The starting design is a 64-residue minibinder that lays its first helix across the target, an AraC effector-binding domain-containing protein from Jeotgalibacillus.

Target sequence: MNVTIENATFHLIGLTGKSLFKDFGHEVPSLASRFLRRISEIPVHTGVEAGIYEPYNPNKVHGLFHVGILTEKKPSFVPDGLTMIEVSGRYAVGTGKMSSISEVHQQLNDWITSKGHIRSDKDYIIETYHPEPDGERVTIYLPLQLRN

Starting binder: QNYIEKYLKRRFYKYLYFYEEEGSDELLEEIIDYTEEVYEEYDDEELYEEFKNQIEKALEKRKR

Co-folded model of the target and the binder:
């Protein structure tokens, strides 16, 4: 897997949820489905769906998550009941099949450690979803801890 | 349309990811239940077999 380090800013229009971390696997797709029913209310966007998640933290039981669609710049209008979030950071970035998402996360974490970087345990994780004829691919952005 | 299958698969693989990280029997049971529910609702044999095969692979990884 090819890993890069990128400075990136994400603008997402979507829905925000909060649940137990153990429930993300159920709650996130449910929220994404609710958002997709309203996507036609957003005329200008990239077409790239994304999930933005708080990382697991042993000091917390609940985490925030955001599901929606990316825009290139801050939108001038957000429909009632939807939210906009802007997330920026420095990321280790890798891509793979959605069916191999665990391996993508693991390879990214291993790569980060092997290069002497430290993964942030508080900043958002970003996943972007890219449909292909033979399956969906996921790009994962793991936030790196900044030194000062 | 295609986004329904995409949503079902995305949910399944996120579940499986969490199972591979935590190894909880409760989460495994949820994944199995979800797989059966998807089959009962959509009657998609190919998807059902894909999910079952992936569950078996995850179980084999954890037997060590």
């Amino acid at each position: 897997m090819n890993v890069t380090i990128e400075n990136a800013t994400f603008h997402l229009i979507g829905l925000t949820g909060k649940s137990l971390f153990k429930d993300f696997g159920h709650e996130v797709p449910s929220l994404a489905s609710r958002f997709l029913r309203r996507i036609s209310e957003i005329p200008v966007h990239t077409g790239v769906e994304a999930g933005i998640y708080e990382p697991y933290n042993p000091n917390k039981v609940h985490g925030l998550f955001h599901v929606g669609i990316l825009t290139e710049k801050k939108p001038s209008f957000v429909p009632d009941g939807l939210t906009m979030i802007e997330v920026s950071g420095r990321y280790a970035v890798g891509t793979g099949k959605m069916s191999s998402i665990s391996e993508v996360h693991q390879q990214l974490n291993d790569w980060i450690t092997s290069k002497g970087h430290i993964r942030s345990d508080k900043d958002y994780i970003i996943e972007t979803y890219h449909p292909e004829p033979d399956g969906e691919r996921v790009t994962i952005y793991l936030p790196l801890q900044l030194r000062n | 349309q295609n986004y329904i299958e995409k949503y079902l698969k995305r949910r399944f693989y996120k579940y499986l990811y969490f199972y591979e990280e935590e190894g909880s029997d409760e989460l495994l049971e949820e994944i199995i239940d979800y797989t059966e529910e998807v089959y009962e609702e959509y009657d998609d044999e190919e998807l059902y077999e894909e999910f079952k095969n992936q569950i078996e692979k995850a179980l084999e990884k954890r037997k060590r």

Along that helix, Lys6, Arg10 and Lys14 meet acidic target residues, while Tyr13, Tyr15, Tyr17 and Phe18 lie against the neighboring surface. All structures and binding changes here are computed predictions, not experimental observations. Each variant is made by editing the binder and is compared with the baseline, the best design up to that point.

Q: Binder Phe18 rests against target Phe24 and Gly25. What does Phe18Tyr do?

A: The edit is computed to be favorable and enters the baseline. Tyr18 keeps those contacts and also reaches target Val28, so the slightly longer side chain probably covers this patch better. Elsewhere, binder Tyr7 leaves target Ser33 and hydrogen-bonds to Glu49.

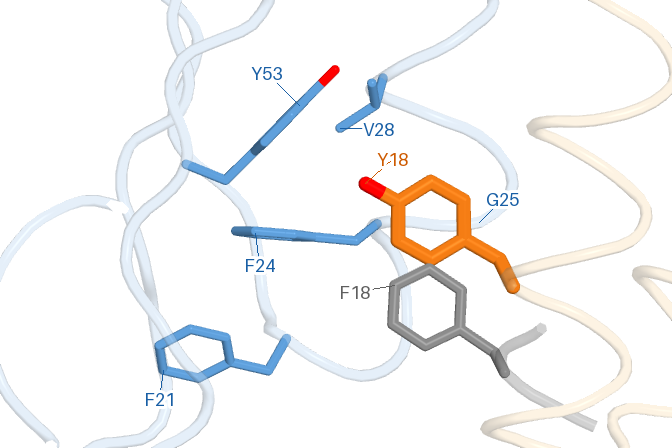
Phe18Tyr near target Phe24, Gly25 and Val28, with the old side chain gray, the new one orange and target residues blue. Here and below, any dashes link polar atoms that lie close in one sampled model; a bond that most other predictions lack is treated as absent in the text.

Q: Binder Arg10 forms salt bridges with target Glu49 and Glu136 and lies against Met98 and Tyr129. How does Arg10Gln fare?

A: It is expected to hurt badly, and Arg10 stays. The binder can no longer be placed reliably. Glutamine is shorter and neutral, so it presumably cannot satisfy the glutamates.

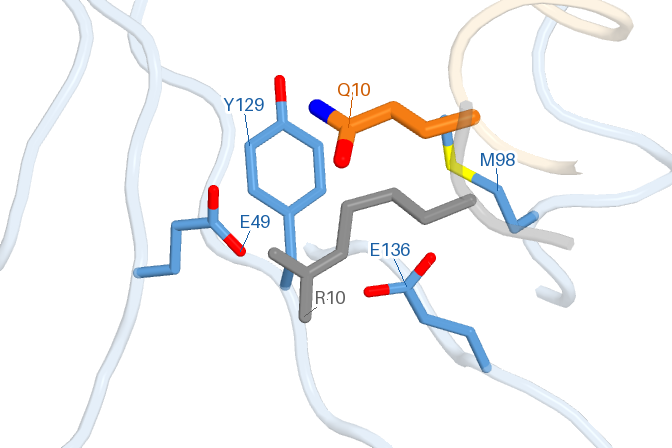
Arg10Gln with target Glu49, Met98, Tyr129 and Glu136.

Q: Binder Tyr18 covers target Phe24, Gly25 and Val28, and binder Glu30 hydrogen-bonds to target His26. What follows from Tyr18Gly with Glu30Asp?

A: The pair is computed to be strongly unfavorable and is dropped. No dependable binding position emerges. Glycine removes the ring and tends to loosen helices, making it the likelier cause, though neither edit is tested alone.

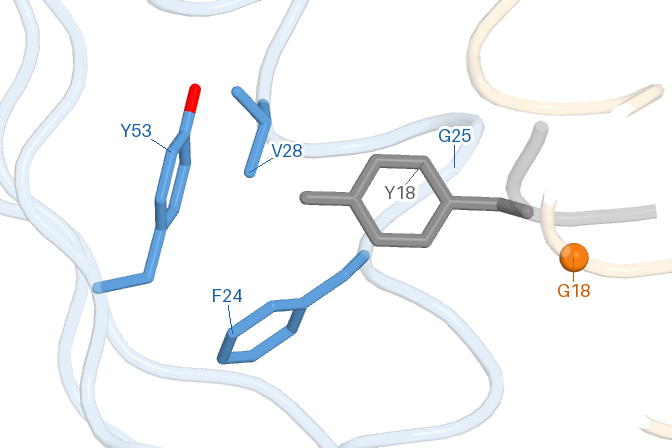
Tyr18Gly with target Phe24, Gly25, Val28 and Tyr53.

Q: Binder Tyr17 touches target Ile101, Ser102 and His105, while binder Glu22, in a loop, touches target Lys22. What about Tyr17Phe with Glu22Arg?

A: Together they are expected to help, and both are kept. Phe17 retains target Ser102 and His105 but lets go of Ile101. Arg22 lies against target Tyr56 and hydrogen-bonds to it. Arginine suits tyrosine's ring and hydroxyl, which may explain the gain, but the credit cannot be divided.

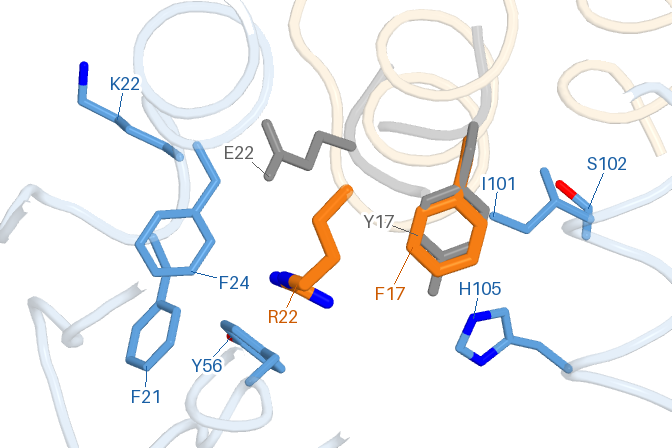
Tyr17Phe and Glu22Arg with target Lys22, Tyr56, Ile101, Ser102 and His105.

Q: Binder Arg10 pairs with target Glu49 and Glu136, and binder Tyr15 sits against target Gly25 and Pro29. What happens with Arg10Lys and Tyr15Ile?

A: This variant is expected to hurt severely, so the baseline stands. Its placement on the target is uncertain. Lysine keeps the charge but lacks arginine's broad hydrogen-bonding tip, which may be needed to span the glutamates. Ile15 could also be responsible.

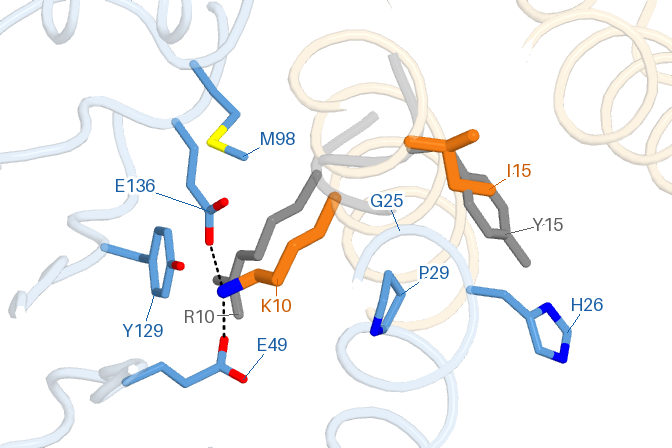
Arg10Lys and Tyr15Ile with target Gly25, Pro29, Glu49 and Glu136.

Q: In the current baseline, binder Lys6 leans on target Pro131 and Glu136. What is the effect of Lys6Ile?

A: The change is computed to be favorable and is carried forward. Ile6 touches only target Pro131. The lysine was no longer making a salt bridge, and a compact nonpolar side chain probably suits the proline ring better.

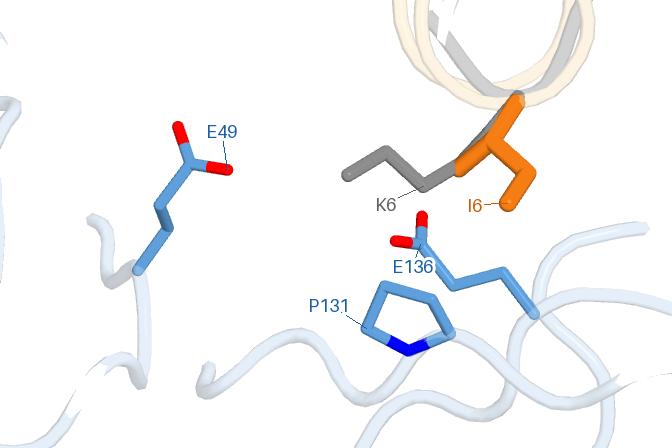
Lys6Ile with target Glu49, Pro131 and Glu136.

Q: Binder Arg10 engages target Glu49 and Glu136, while binder Tyr13, Leu27 and Lys61 meet target Met98 and Ser99, Gly25, and Glu103, respectively. How do Arg10Met, Tyr13Trp, Leu27Asp and Lys61Gln fare together?

A: The set is computed to be highly unfavorable and is discarded. The model finds no convincing complex. Methionine has length but no charge to offer the glutamates, a plausible cause, although the other edits may contribute.

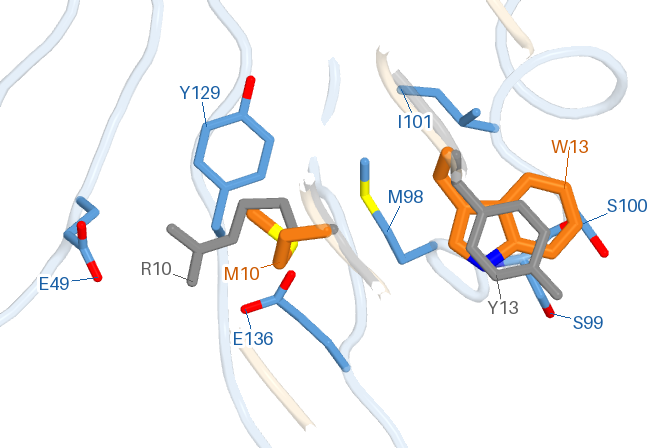
Arg10Met and Tyr13Trp, overlaid on the baseline pose, with target Glu49, Met98, Ser99 and Glu136.

Q: Binder Arg11 touches target Pro29 and hydrogen-bonds to Ser33, and binder Leu27 rests on target Gly25. What comes of Arg11Asn with Leu27Thr?

A: They are expected to hurt considerably, and neither is kept. Asn11 preserves arginine's contacts and adds a hydrogen bond to the backbone of target Pro29, but Thr27 has no lasting partner. Binder Tyr18, Glu30 and Lys61 also lose their links to target Val28, His26 and Glu103, respectively. The new bond apparently cannot offset this wider loosening.

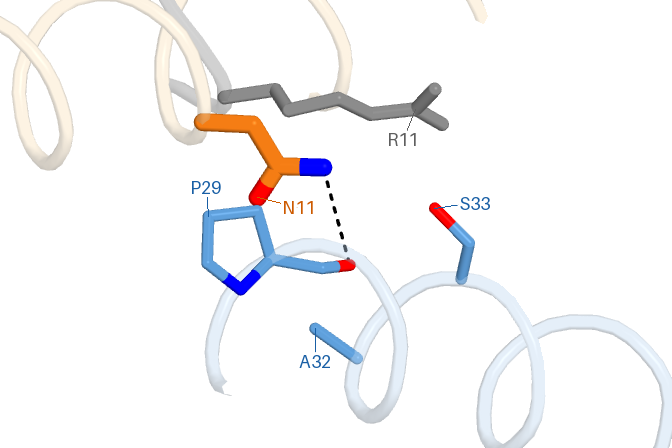
Arg11Asn with target Pro29, Ala32 and Ser33.

Q: Binder Ile6 touches target Pro131, and binder Tyr7 touches target Leu36 and hydrogen-bonds to Glu49. Binder Glu30 bonds to target His26, while binder Lys57 has no regular partner. What do Ile6Lys, Tyr7Trp, Glu30Ala and Lys57Tyr do?

A: The combination is computed to be very unfavorable, leaving the baseline unchanged. The binder has no well-defined position. Lys6 undoes an earlier gain, and tryptophan adds bulk while removing the hydroxyl at position 7, but the cause is not isolated.

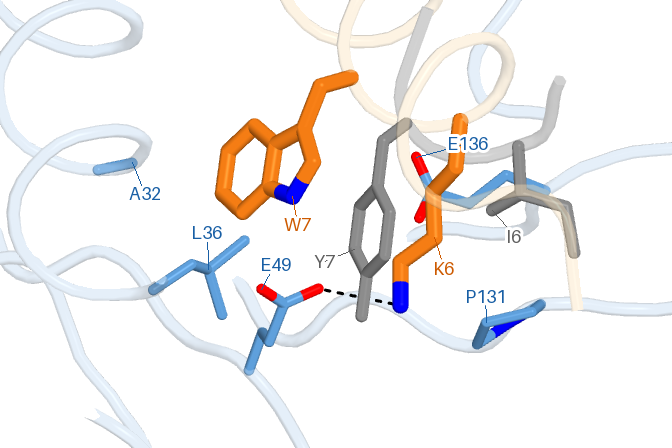
Tyr7Trp and Ile6Lys with target Leu36, Glu49, Pro131 and Glu136.

Q: Binder Tyr7 and Arg10 share target Glu49, binder Tyr13 lies on target Met98 and Ser99, and binder Arg22 bonds to target Tyr56. What about Tyr7Phe, Arg10Glu, Tyr13Asp and Arg22Glu?

A: These are expected to hurt greatly and are set aside. No trustworthy pose results. Glu10 would face the target's own glutamates, so repulsion is a likely contributor, alongside the lost hydroxyl, ring and loop arginine.

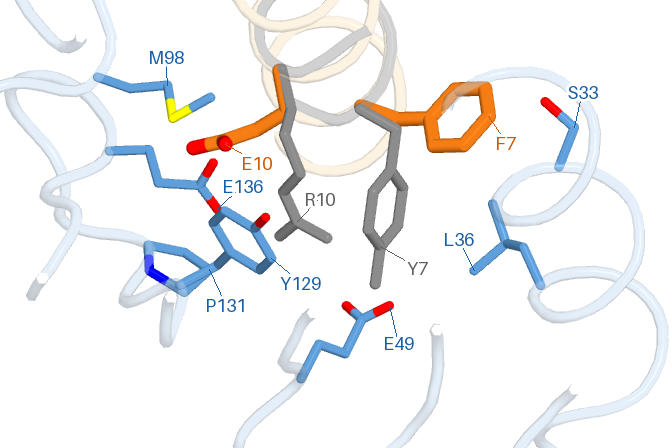
Arg10Glu and Tyr7Phe, overlaid on the baseline pose, with target Leu36, Glu49, Tyr129 and Glu136.

Q: Binder Arg10 bridges target Glu49 and Glu136, and binder Tyr18 covers target Phe24, Gly25 and Val28. Binder Glu20 and Glu30 hydrogen-bond to target Ser102 and His26, respectively. How do Arg10Ile, Tyr18Lys, Glu20Arg and Glu30Leu fare?

A: The variant is computed to be unfavorable and is not adopted. The binder sits differently, with Ile10 against target Gly25, Lys18 grazing target Glu136, and Arg20 and Leu30 making no consistent contact. Removing the arginine and ring together may leave too little to hold the original arrangement.

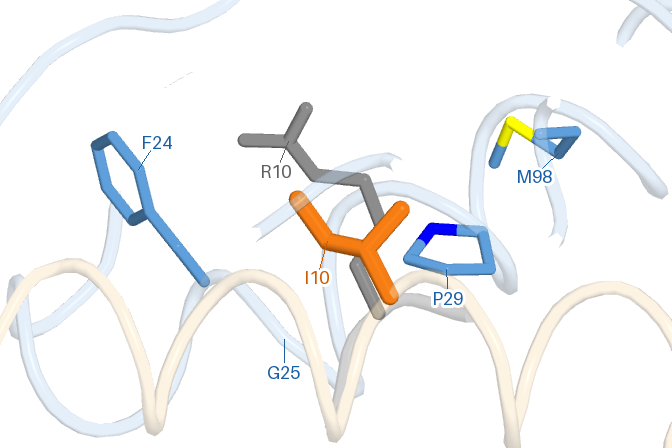
Arg10Ile, with the baseline overlaid on the variant's pose, near target Phe24, Gly25, Pro29 and Met98.

Q: Binder Arg10 lies against target Met98 and Tyr129 as well as pairing with the glutamates. What does Arg10Leu do alone?

A: Leucine is expected to hurt a great deal, so arginine remains. The binding position becomes unclear. As with glutamine, a single substitution is enough, suggesting that nonpolar contact cannot replace the salt bridges.

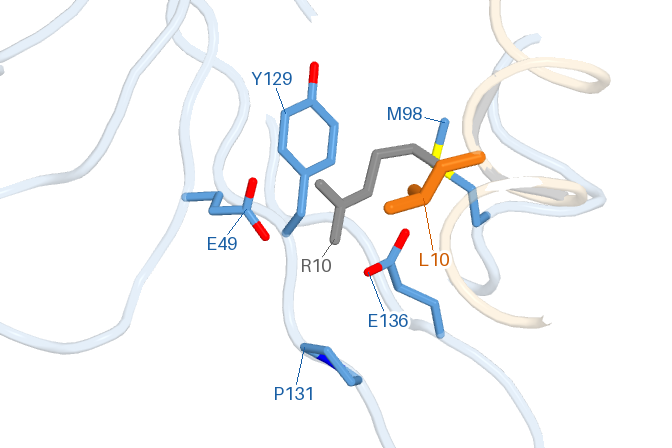
Arg10Leu, overlaid on the baseline pose, with target Glu49, Met98, Tyr129 and Glu136.

Q: Binder Phe17 rests against target Ser102 and His105. What follows from Phe17Ile?

A: The edit is computed to be strongly unfavorable, and Phe17 stays. The binder adopts another pose, with Ile17 beside target Ser33, Leu36 and Arg37. Tyrosine and phenylalanine both support the original pose, so this site probably needs a flat ring more than simple hydrophobicity.

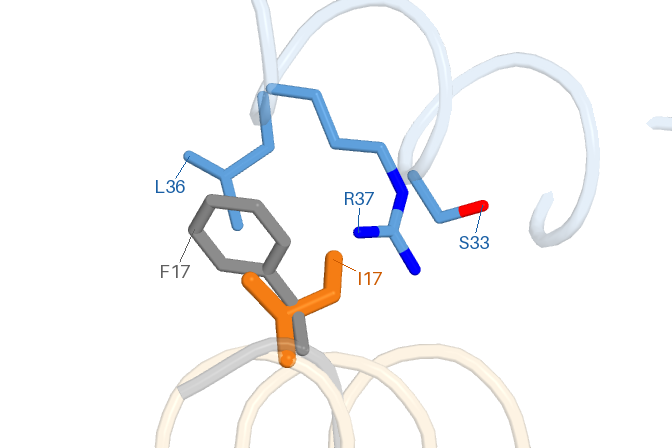
Phe17Ile, with the baseline overlaid on the variant's pose, near target Ser33, Leu36 and Arg37.

Q: Binder Leu27, in the second helix, touches target Gly25. What does Leu27Thr do by itself?

A: It is expected to hurt substantially and is left out. Thr27 only brushes target Lys22. Binder Tyr15 gains a hydrogen bond to target His26, and binder Glu26 a salt bridge to target Lys22, but the Tyr18 contact with target Val28 and the Glu30 bond to target His26 disappear again. Leucine's nonpolar bulk probably helps seat this region. This edit could also account for the earlier result with Arg11Asn.

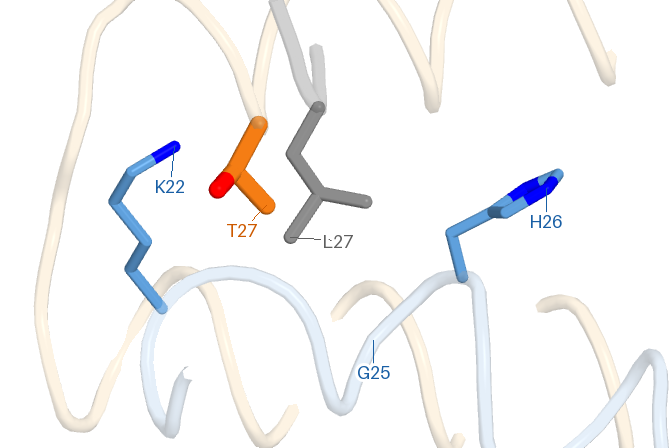
Leu27Thr with target Lys22, Gly25 and His26.

Q: Binder Tyr7 and Arg10 engage target Glu49, binder Arg11 meets target Pro29 and Ser33, and binder Leu27 meets target Gly25. What happens with Tyr7Asn, Arg10His, Arg11Ile and Leu27Phe?

A: The group is computed to be deeply unfavorable, and the baseline holds. The complex cannot be modelled with any assurance. Histidine is shorter than arginine and mostly uncharged, so it probably serves the glutamates poorly. The other edits cannot be judged separately.

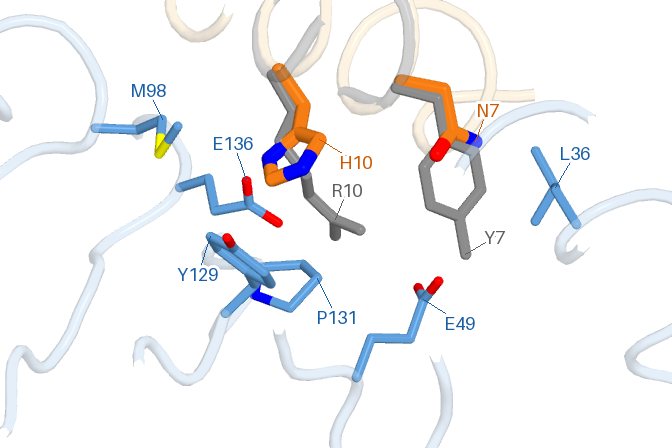
Arg10His and Tyr7Asn, overlaid on the baseline pose, with target Leu36, Glu49, Tyr129 and Glu136.

Q: Binder Arg10 pairs with the target's glutamates, and binder Phe17 touches target Ser102 and His105. Binder Glu20 and Glu30 bond to target Ser102 and His26, respectively. What about Arg10Leu, Phe17Leu, Glu20Lys and Glu30Ile?

A: They are expected to hurt heavily, and none is retained. The binder's placement is unresolved. Arg10Leu has this effect alone, so the variant says little about its companions.

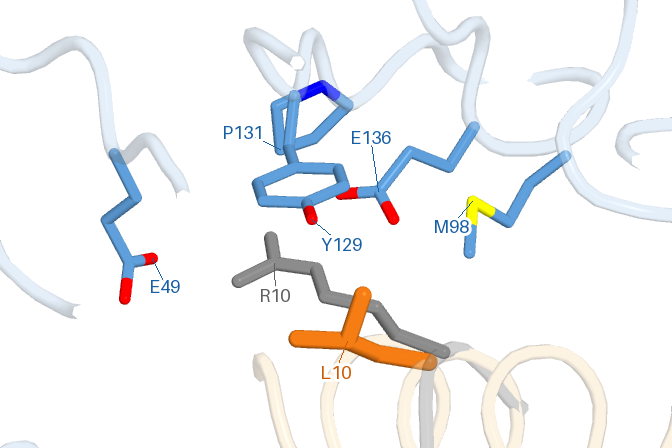
Arg10Leu, overlaid on the baseline pose, with target Glu49, Met98, Pro131 and Glu136.

Q: Binder Gln1 has no regular partner, and binder Tyr15 touches target Gly25 and Pro29. Binder Glu20 and Glu30 bond to target Ser102 and His26, respectively. What comes of Gln1Met, Tyr15Met, Glu20Asn and Glu30Ser?

A: The set is computed to be strongly favorable and becomes the baseline. Met1 settles against target Pro131 and Glu132, and Asn20 keeps the bond to target Ser102. Met15 and Ser30 only skim their old partners. Binder Tyr3 gains target Pro131 and binder Leu27 gains target His26, while binder Lys61 loses its salt bridge to target Glu103. Better coverage of the proline and less negative charge near an acidic surface may both contribute, but no edit can be singled out.

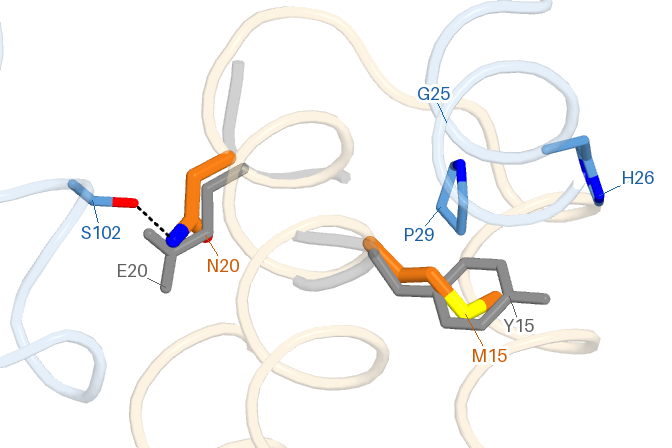
Tyr15Met and Glu20Asn with target Gly25, His26, Pro29 and Ser102.

This last variant is the best overall, with a confidently modelled interface and much better predicted binding than the start. It carries Gln1Met, Lys6Ile, Tyr15Met, Tyr17Phe, Phe18Tyr, Glu20Asn, Glu22Arg and Glu30Ser.

Final binder: MNYIEIYLKRRFYKMLFYYNERGSDELLESIIDYTEEVYEEYDDEELYEEFKNQIEKALEKRKR

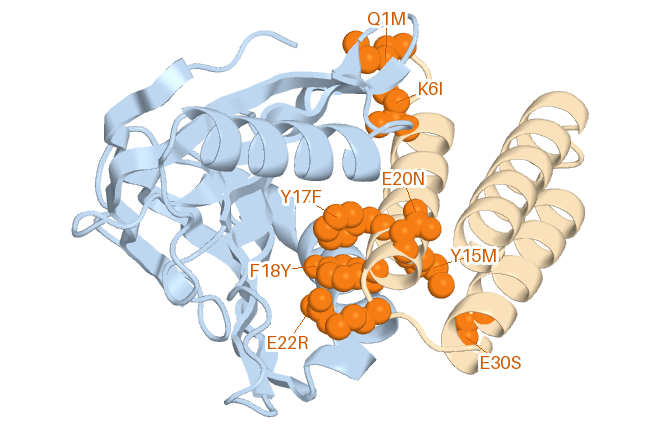
The final complex, with the target pale blue, the binder pale orange and side chains that differ from the start as orange spheres.

Above all, the predictions favor arginine at binder position 10, reaching target Glu49 and Glu136. They also favor aromatic rings at 17, against target Ser102 and His105, and at 18, where tyrosine covers target Phe24, Gly25 and Val28. Leucine suits position 27 beside target Gly25, and isoleucine suits position 6 beside target Pro131.

Other features belong to the best design without being tested alone. These include binder Met1 and Tyr3 at target Pro131, and binder Tyr7, Arg11, Asn20 and Arg22 hydrogen-bonding to target Glu49, Ser33, Ser102 and Tyr56, respectively. Binder Tyr13 lies on target Met98, and binder Lys14 pairs with target Glu127. The ring at binder position 15 and the bonds made by binder Glu30 and Lys61 appear dispensable.

The predictions argue against replacing Arg10, removing the ring at 17 or 18, or shrinking Leu27 to threonine, even when new polar contacts appear elsewhere.